# Side-chain changes in a nanobody against a DUF4160 protein

The target is a bacterial DUF4160 domain-containing protein.

Target sequence: MGKVESFNLDGLDLFFNSHDHWPPHFHVRKPGQWEIRVFFLLCNQENGLNFQVKWPANAKISSKEKKQILDHVLANRSTLLIEWEAKVCTWEN

Starting nanobody, numbered sequentially rather than by an antibody scheme: QLQLVESGGGLVQAGGSMRLSCAASRNTDNMVVGWHRQAPGKQRELVAKIFGDLTRYADSVKGRFTISRDNTKNTVYLQMNSLKVEDTAVYYCAAEDVVTDDEYWGQGTQVTVSS

Computed backbone of the complex, before any changes:
Amino acid sequence: MGKVESFNLDGLDLFFNSHDHWPPHFHVRKPGQWEIRVFFLLCNQENGLNFQVKWPANAKISSKEKKQILDHVLANRSTLLIEWEAKVCTWEN
Amino acid sequence: QLQLVESGGGLVQAGGSMRLSCAASRNTDNMVVGWHRQAPGKQRELVAKIFGDLTRYADSVKGRFTISRDNTKNTVYLQMNSLKVEDTAVYYCAAEDVVTDDEYWGQGTQVTVSS
Repeated sequence: MGKVESFNLDGLDLFFNSHDHWPPHFHVRKPGQWEIRVFFLLCNQENGLNFQVKWPANAKISSKEKKQILDHVLANRSTLLIEWEAKVCTWEN
Repeated sequence: QLQLVESGGGLVQAGGSMRLSCAASRNTDNMVVGWHRQAPGKQRELVAKIFGDLTRYADSVKGRFTISRDNTKNTVYLQMNSLKVEDTAVYYCAAEDVVTDDEYWGQGTQVTVSS
């Protein structure tokens, strides 16, 4: 649904889907090439970017792209969570 | 493959407390771990879930139940206080890997709350 406002990366679309489920994540899309879901609460320096490829099945996200995304996630984790809570639908029991 | 084994269920009087444990055969840091329950004749319902430091609870248990995790023991707990007869159910531990979407379920543990 809404654009991620916490940070920007040139050439990448960053967004929340209003129908996304728990746990908290955001989407990173390289137009025409790939889309991933980033589980920003689990990202860290030791294990790197925690993500799931949405499409295509054999997506190739470069090491440089992964590092750029990771560095910004780590710098903006708390604001990402605040944005996610504001922009994604409330929890169902 | 991940195995989940629940323990700690049994018979307790209303107003009492009980702690359930869900022991995992490996690390579940990368997973949503939750407790579900199914009372006789009712649908299975989510009770509580945990992901990283984030927790969520069903309205019917807020303030009475607490989910927690001990990663050194690969174990998730459900502390149940102020138990009511309507909390009587089989309680299941479940885990979902957020990267692979794989789901894992335990066999369940019976909790019976007597008046």

All structures and binding outcomes here are computed predictions, not measurements.

## 1. V32Y and F51E

With V32Y in CDR1 and F51E in CDR2, predicted affinity falls sharply from the starting design, our initial reference. Binder Val32 and Phe51 originally share target Trp22 and Pro23, and the phenylalanine also reaches Phe39, Leu41 and Leu42. The variant cannot be placed reliably. Extra bulk or a charge on this hydrophobic patch could each be responsible.

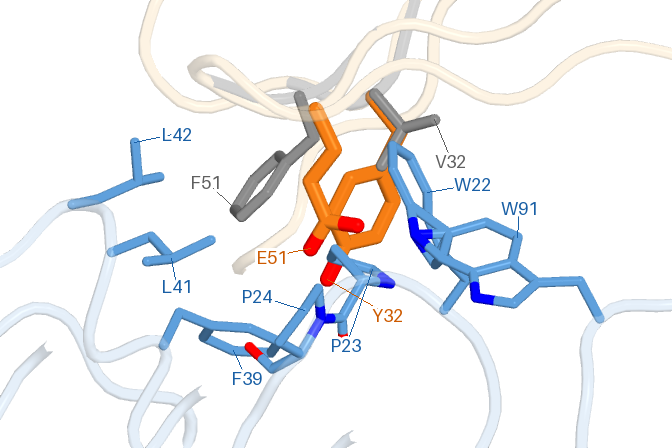
F51E and V32Y overlaid on the reference pose near target Trp22 and Pro23, with old side chains gray, new ones orange and target residues blue. Throughout, dashed lines are the polar contacts of just the one model drawn; the discussion ignores those that don't recur across predictions.

## 2. Y57F

Y57F in CDR2 leaves predicted affinity about level. Neither ring makes a consistent contact with the target, so the lost hydroxyl seems to matter little. The reference keeps Tyr57.

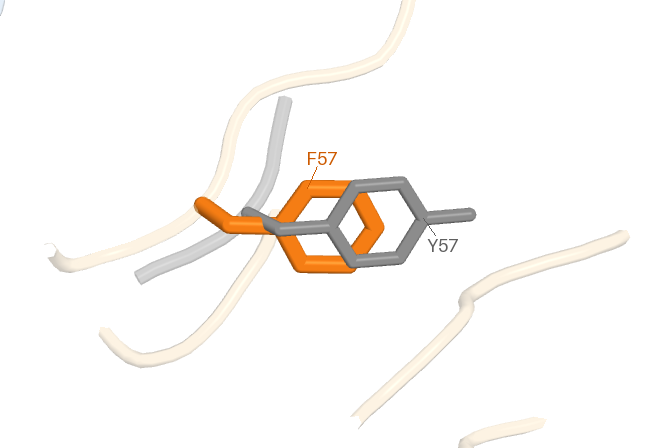
Y57F, with no target residue near enough to draw.

## 3. V99T

The CDR3 change V99T performs much like the reference in silico and is not kept. Binder Val99 makes a backbone hydrogen bond to target Gln52, whereas Thr99 rests against target Phe51. Threonine's similar shape may explain why the exchange is tolerated.

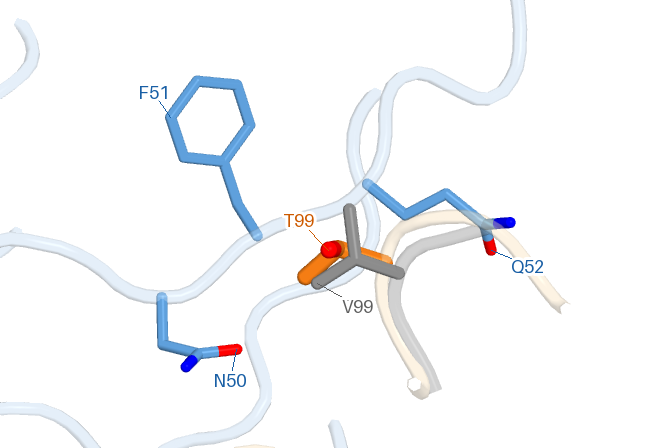
V99T beside target Asn50, Phe51 and Gln52.

## 4. L54I and Y57N

When L54I and Y57N enter CDR2 together, predicted affinity decreases. In the reference, Leu54 lies against target Trp22, Pro24 and Leu41, while Tyr57 has no regular partner. The variant's binding mode is uncertain. Position 54 is the likelier cause, although losing the ring at 57 could disturb the binder itself.

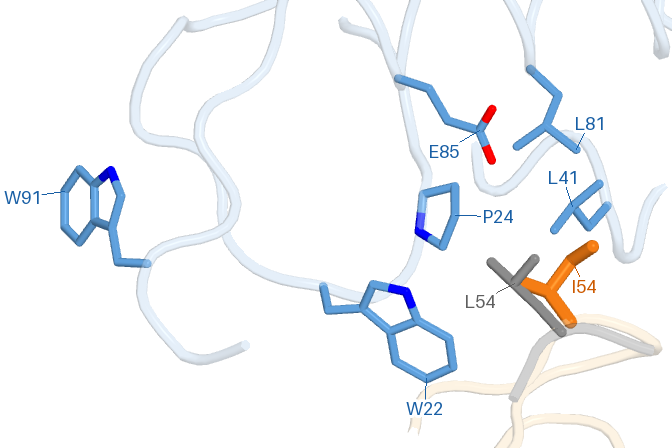
L54I near target Trp22, Pro24 and Leu41.

## 5. K49T

K49T in CDR2 underperforms in silico. Binder Lys49 leans on target Trp22 and Trp91, and with threonine no dependable arrangement emerges. Lysine offers a long hydrocarbon stem as well as a charge, and threonine is probably too short to reach the same rings.

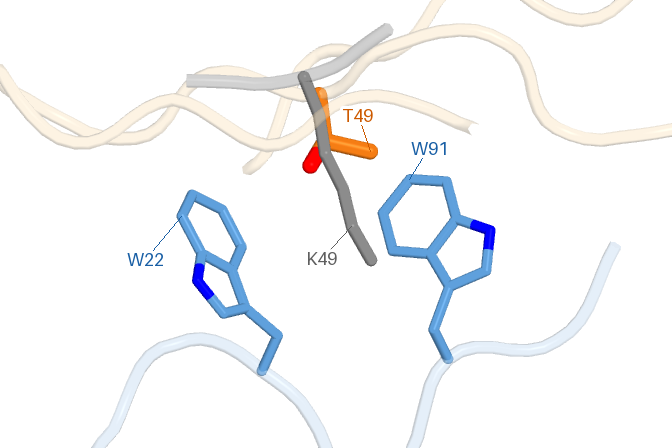
K49T beside target Trp22 and Trp91.

## 6. L54I and T100S

Pairing L54I with T100S in CDR3 makes predicted affinity fall. Binder Thr100 only grazes target Gln52, while Leu54 sits against Trp22, Pro24 and Leu41. The new complex is too uncertain to read for contacts. L54I is shared with variant 4, which casts suspicion on it without isolating it.

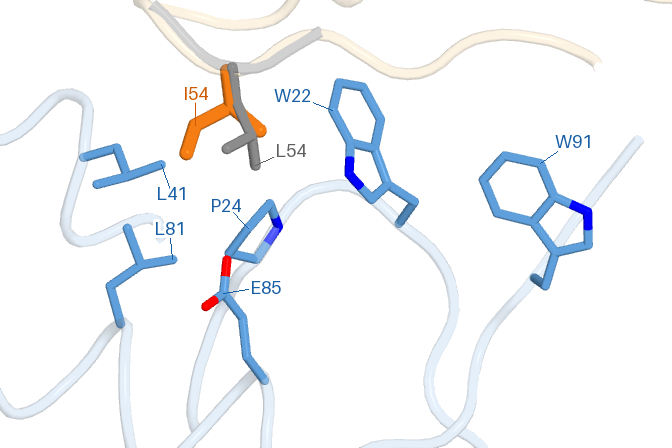
L54I with target Trp22, Pro24, Leu41 and Leu81.

## 7. G52A

With G52A in CDR2, predicted affinity rises. Binder Gly52 has no stable contact, but alanine's methyl group meets Leu41 on a target helix. Nearby, binder Leu54 trades target Trp22 for Leu81. Alanine may fill a small hydrophobic gap, and may also stiffen the loop. This variant becomes the reference.

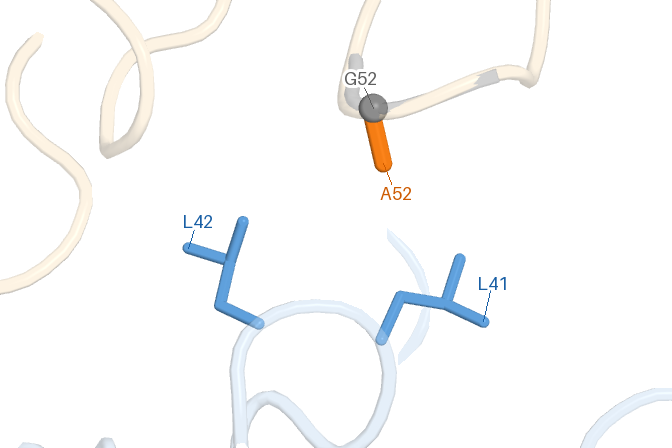
G52A next to target Leu41 and Leu42.

## 8. R56Q

The modelled interface deteriorates with R56Q in CDR2, so Arg56 stays. Both side chains lie against target Trp22, and the contacts alone do not explain the difference. One possibility is that arginine's flat, positive end suits an aromatic ring better than a neutral amide does.

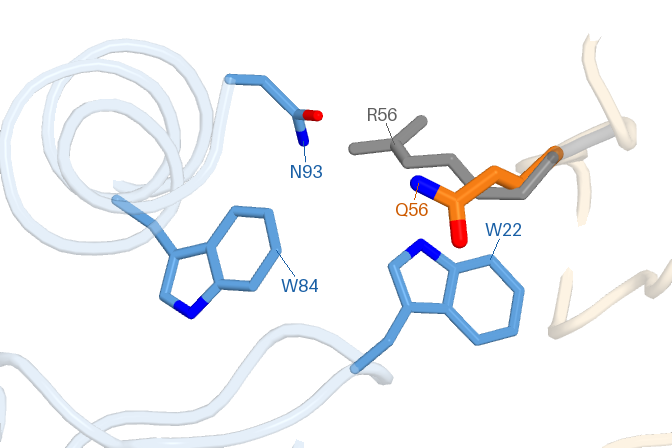
R56Q with target Trp22, Trp84 and Asn93.

## 9. L54I and V99W

Together, L54I and V99W underperform the reference in silico. At binder position 54, isoleucine keeps target Leu41 but exchanges Pro24 and Leu81 for Trp22. Binder Trp99 retains the backbone bond to target Gln52, adding packing against Phe39 and a hydrogen bond to Asn50.

Elsewhere, binder Arg56 leaves target Trp22, and binder Asp101 loses its hydrogen bond to Gln52. The losses may outweigh the gains, but neither change can be blamed alone.

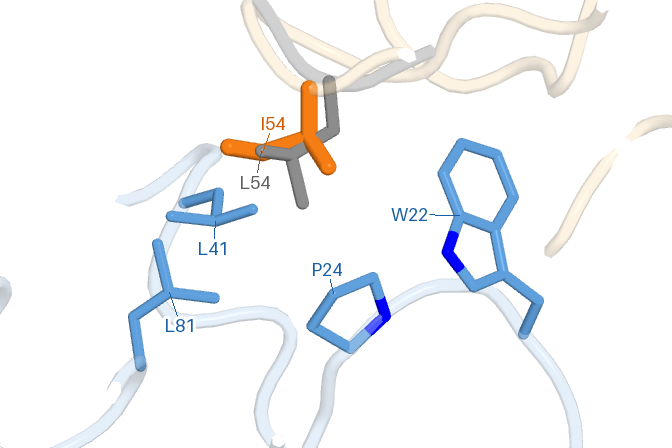
L54I among target Trp22, Pro24, Leu41 and Leu81.

## 10. F51V

Predicted affinity increases with F51V in CDR2, making this the new reference. Valine keeps the phenylalanine's contacts with target Trp22, Pro23 and Leu42 but gives up Pro24, Phe39 and Leu41. Binder Leu54 returns from target Leu81 to Trp22, and binder Arg56 gains target Thr90.

A smaller hydrophobic residue may let the whole loop seat more comfortably. Touching more residues does not necessarily mean fitting better.

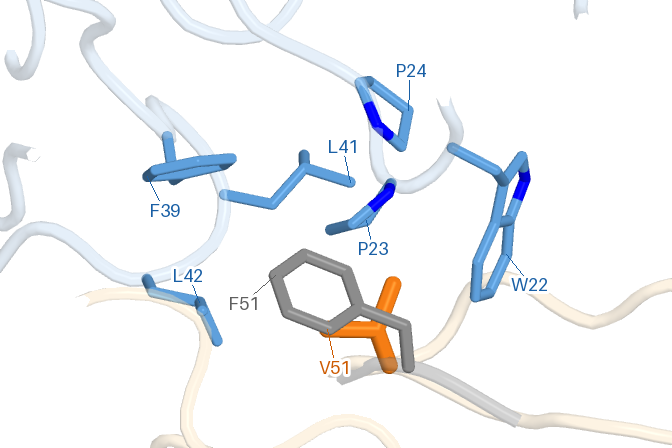
F51V facing target Trp22, Pro23, Phe39 and Leu42.

## 11. D29S and V98P

D29S in CDR1 and V98P in CDR3 improve the modelled interface, and both join the reference. Binder residue 29 only brushes target Leu42 before and after. Pro98 covers the same target residues as Val98: Pro23, Phe39 and Leu42. Binder Ala52 and Val99 pick up packing against target Leu41 and Phe39 respectively, while Arg56 loses target Thr90.

Proline may hold CDR3 in a suitable shape, or removing a charge near a leucine may help. The pair cannot separate these effects.

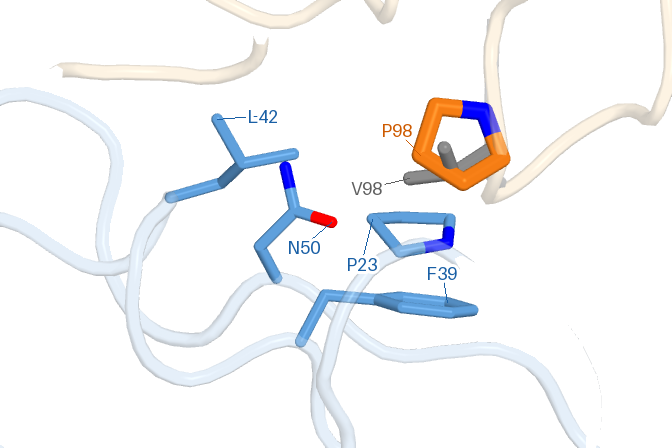
V98P against target Pro23, Phe39 and Leu42.

## 12. V51F and V99I

Combining V51F with V99I, predicted affinity falls steeply. The binder's restored phenylalanine adds target Pro24 and Leu41, and Ile99 adds packing against target Gln52 to valine's contacts. However, binder Pro98 loses target Leu42, and the hydrogen bond from binder Asp101 to Gln52 disappears.

The larger side chains may displace their neighbors. That agrees with variant 10, though the share due to V99I is unknown.

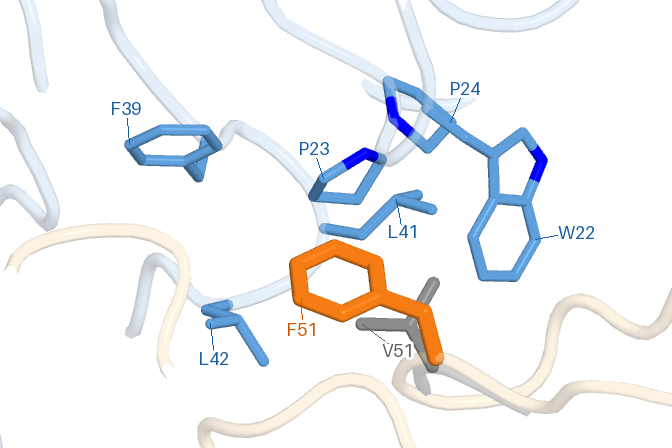
V51F near target Trp22, Pro23, Pro24, Leu41 and Leu42.

## 13. L54I

On its own, L54I lowers predicted affinity. Binder Leu54 spans target Trp22, Pro24 and Leu41, whereas isoleucine touches Leu41 and Leu81 and lets go of the Trp22 loop. The two are equal in size, but isoleucine branches closer to the backbone, which probably fits poorly here. This supports a role for L54I in the earlier pairs.

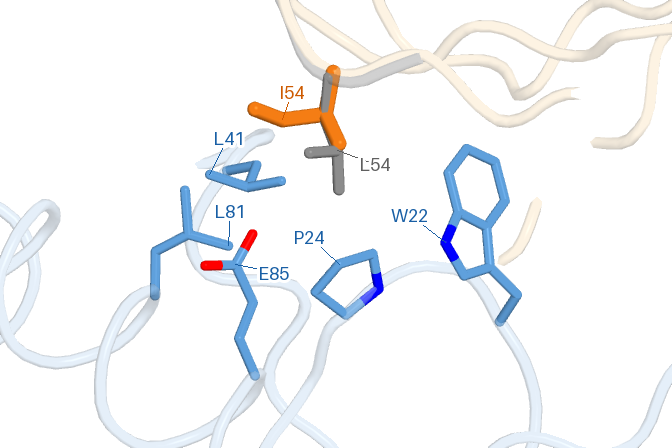
L54I alongside target Trp22, Pro24, Leu41 and Leu81.

## 14. N30W

The CDR1 change N30W underperforms in silico. Both asparagine and tryptophan merely skim target Leu42 and Asn50, so the large ring gains no real packing. The contacts offer no clear reason for the decline.

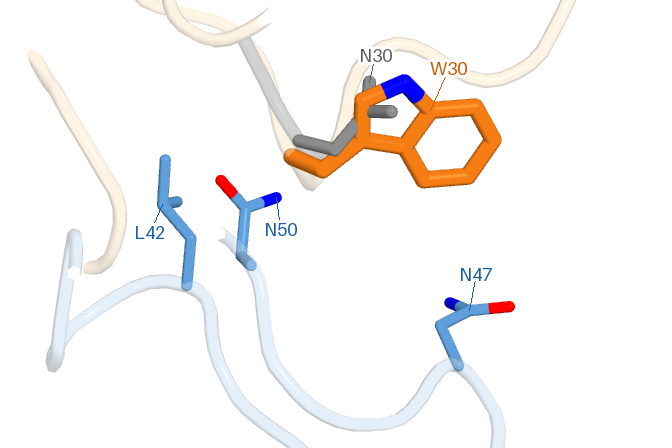
N30W near target Leu42, Asn47 and Asn50.

## 15. K49R

Predicted affinity holds roughly steady with K49R, and the reference keeps lysine. Arginine preserves the contact with target Trp22 and adds a salt bridge to target Glu92. That bridge may only repay the cost of removing water from the charges. Read alongside K49T, this suggests that reaching Trp22 matters more.

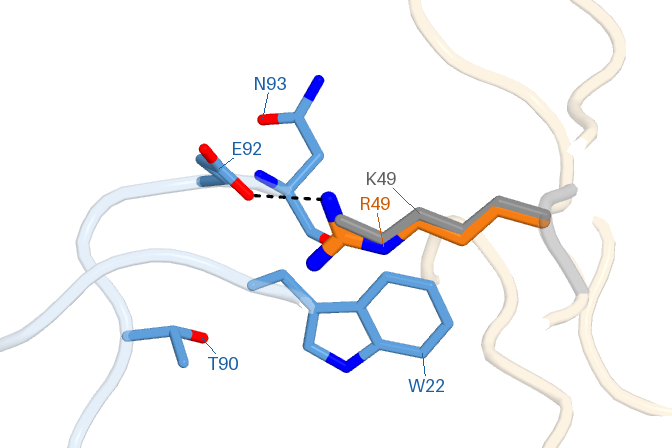
K49R with target Trp22 and Glu92.

## 16. K49W and I50E

With K49W and I50E in CDR2, the modelled interface deteriorates severely. In the reference, Lys49 rests on target Trp22 and Ile50 scarcely reaches it; the variant has no trustworthy placement. A rigid ring may not fit where lysine does, or glutamate may unsettle the binder's own packing.

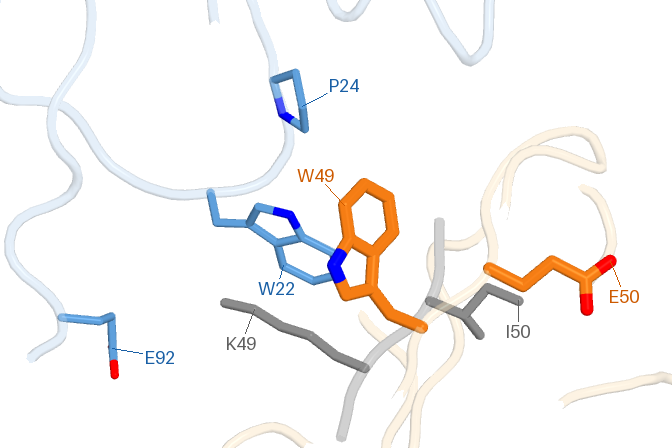
K49W and I50E near target Trp22, Pro24 and Glu92.

## 17. L54F

L54F roughly matches the reference in silico, so Leu54 remains. Phenylalanine keeps target Trp22, Pro24 and Leu41 and extends to the target's helical Leu81, Trp84 and Glu85. The extra reach brings no clear benefit. Preserving leucine's contacts, which isoleucine does not, seems to be what counts.

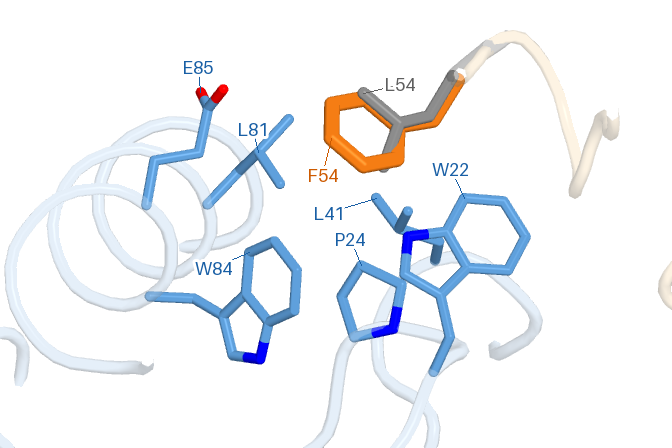
L54F with target Trp22, Pro24, Leu41, Leu81, Trp84 and Glu85.

## The best design and what the predictions favor

Variant 11 is the best overall. It carries D29S, F51V, G52A and V98P, and its predicted affinity is far above that of the start, with a confidently modelled interface.

Final sequence: QLQLVESGGGLVQAGGSMRLSCAASRNTSNMVVGWHRQAPGKQRELVAKIVADLTRYADSVKGRFTISRDNTKNTVYLQMNSLKVEDTAVYYCAAEDPVTDDEYWGQGTQVTVSS

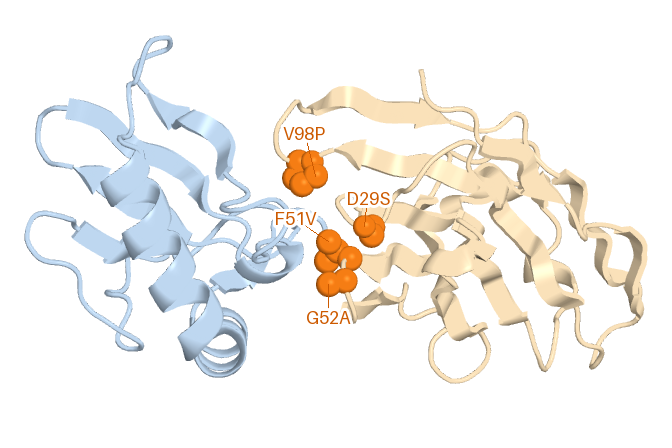
The final complex, with the target pale blue, the binder pale orange and side chains that differ from the start as orange spheres.

The predictions favor a close hydrophobic fit over the target's Trp22–Pro24 loop and its Phe39, Leu41 and Leu42. In the binder's CDR2, that means a compact valine at 51, alanine at 52, and leucine or phenylalanine at 54. Long, positive side chains at binder positions 49 and 56 join Val32 around target Trp22.

In CDR3, the favored design has Pro98 on the hydrophobic patch, although that change is only tested together with D29S. A small residue at binder position 99 meets target Phe39 and Phe51, while its backbone and binder Asp101 hydrogen-bond to target Gln52.

In the binder, the predictions disfavor isoleucine at 54, threonine at 49, glutamine at 56 and tryptophan at 30. Paired changes also caution, less directly, against negative charge at 50 or 51 and added bulk at 32, 49 or 99. Across the series, side chains that leave their neighbors well seated tend to fare better in silico than those that simply reach more of the target.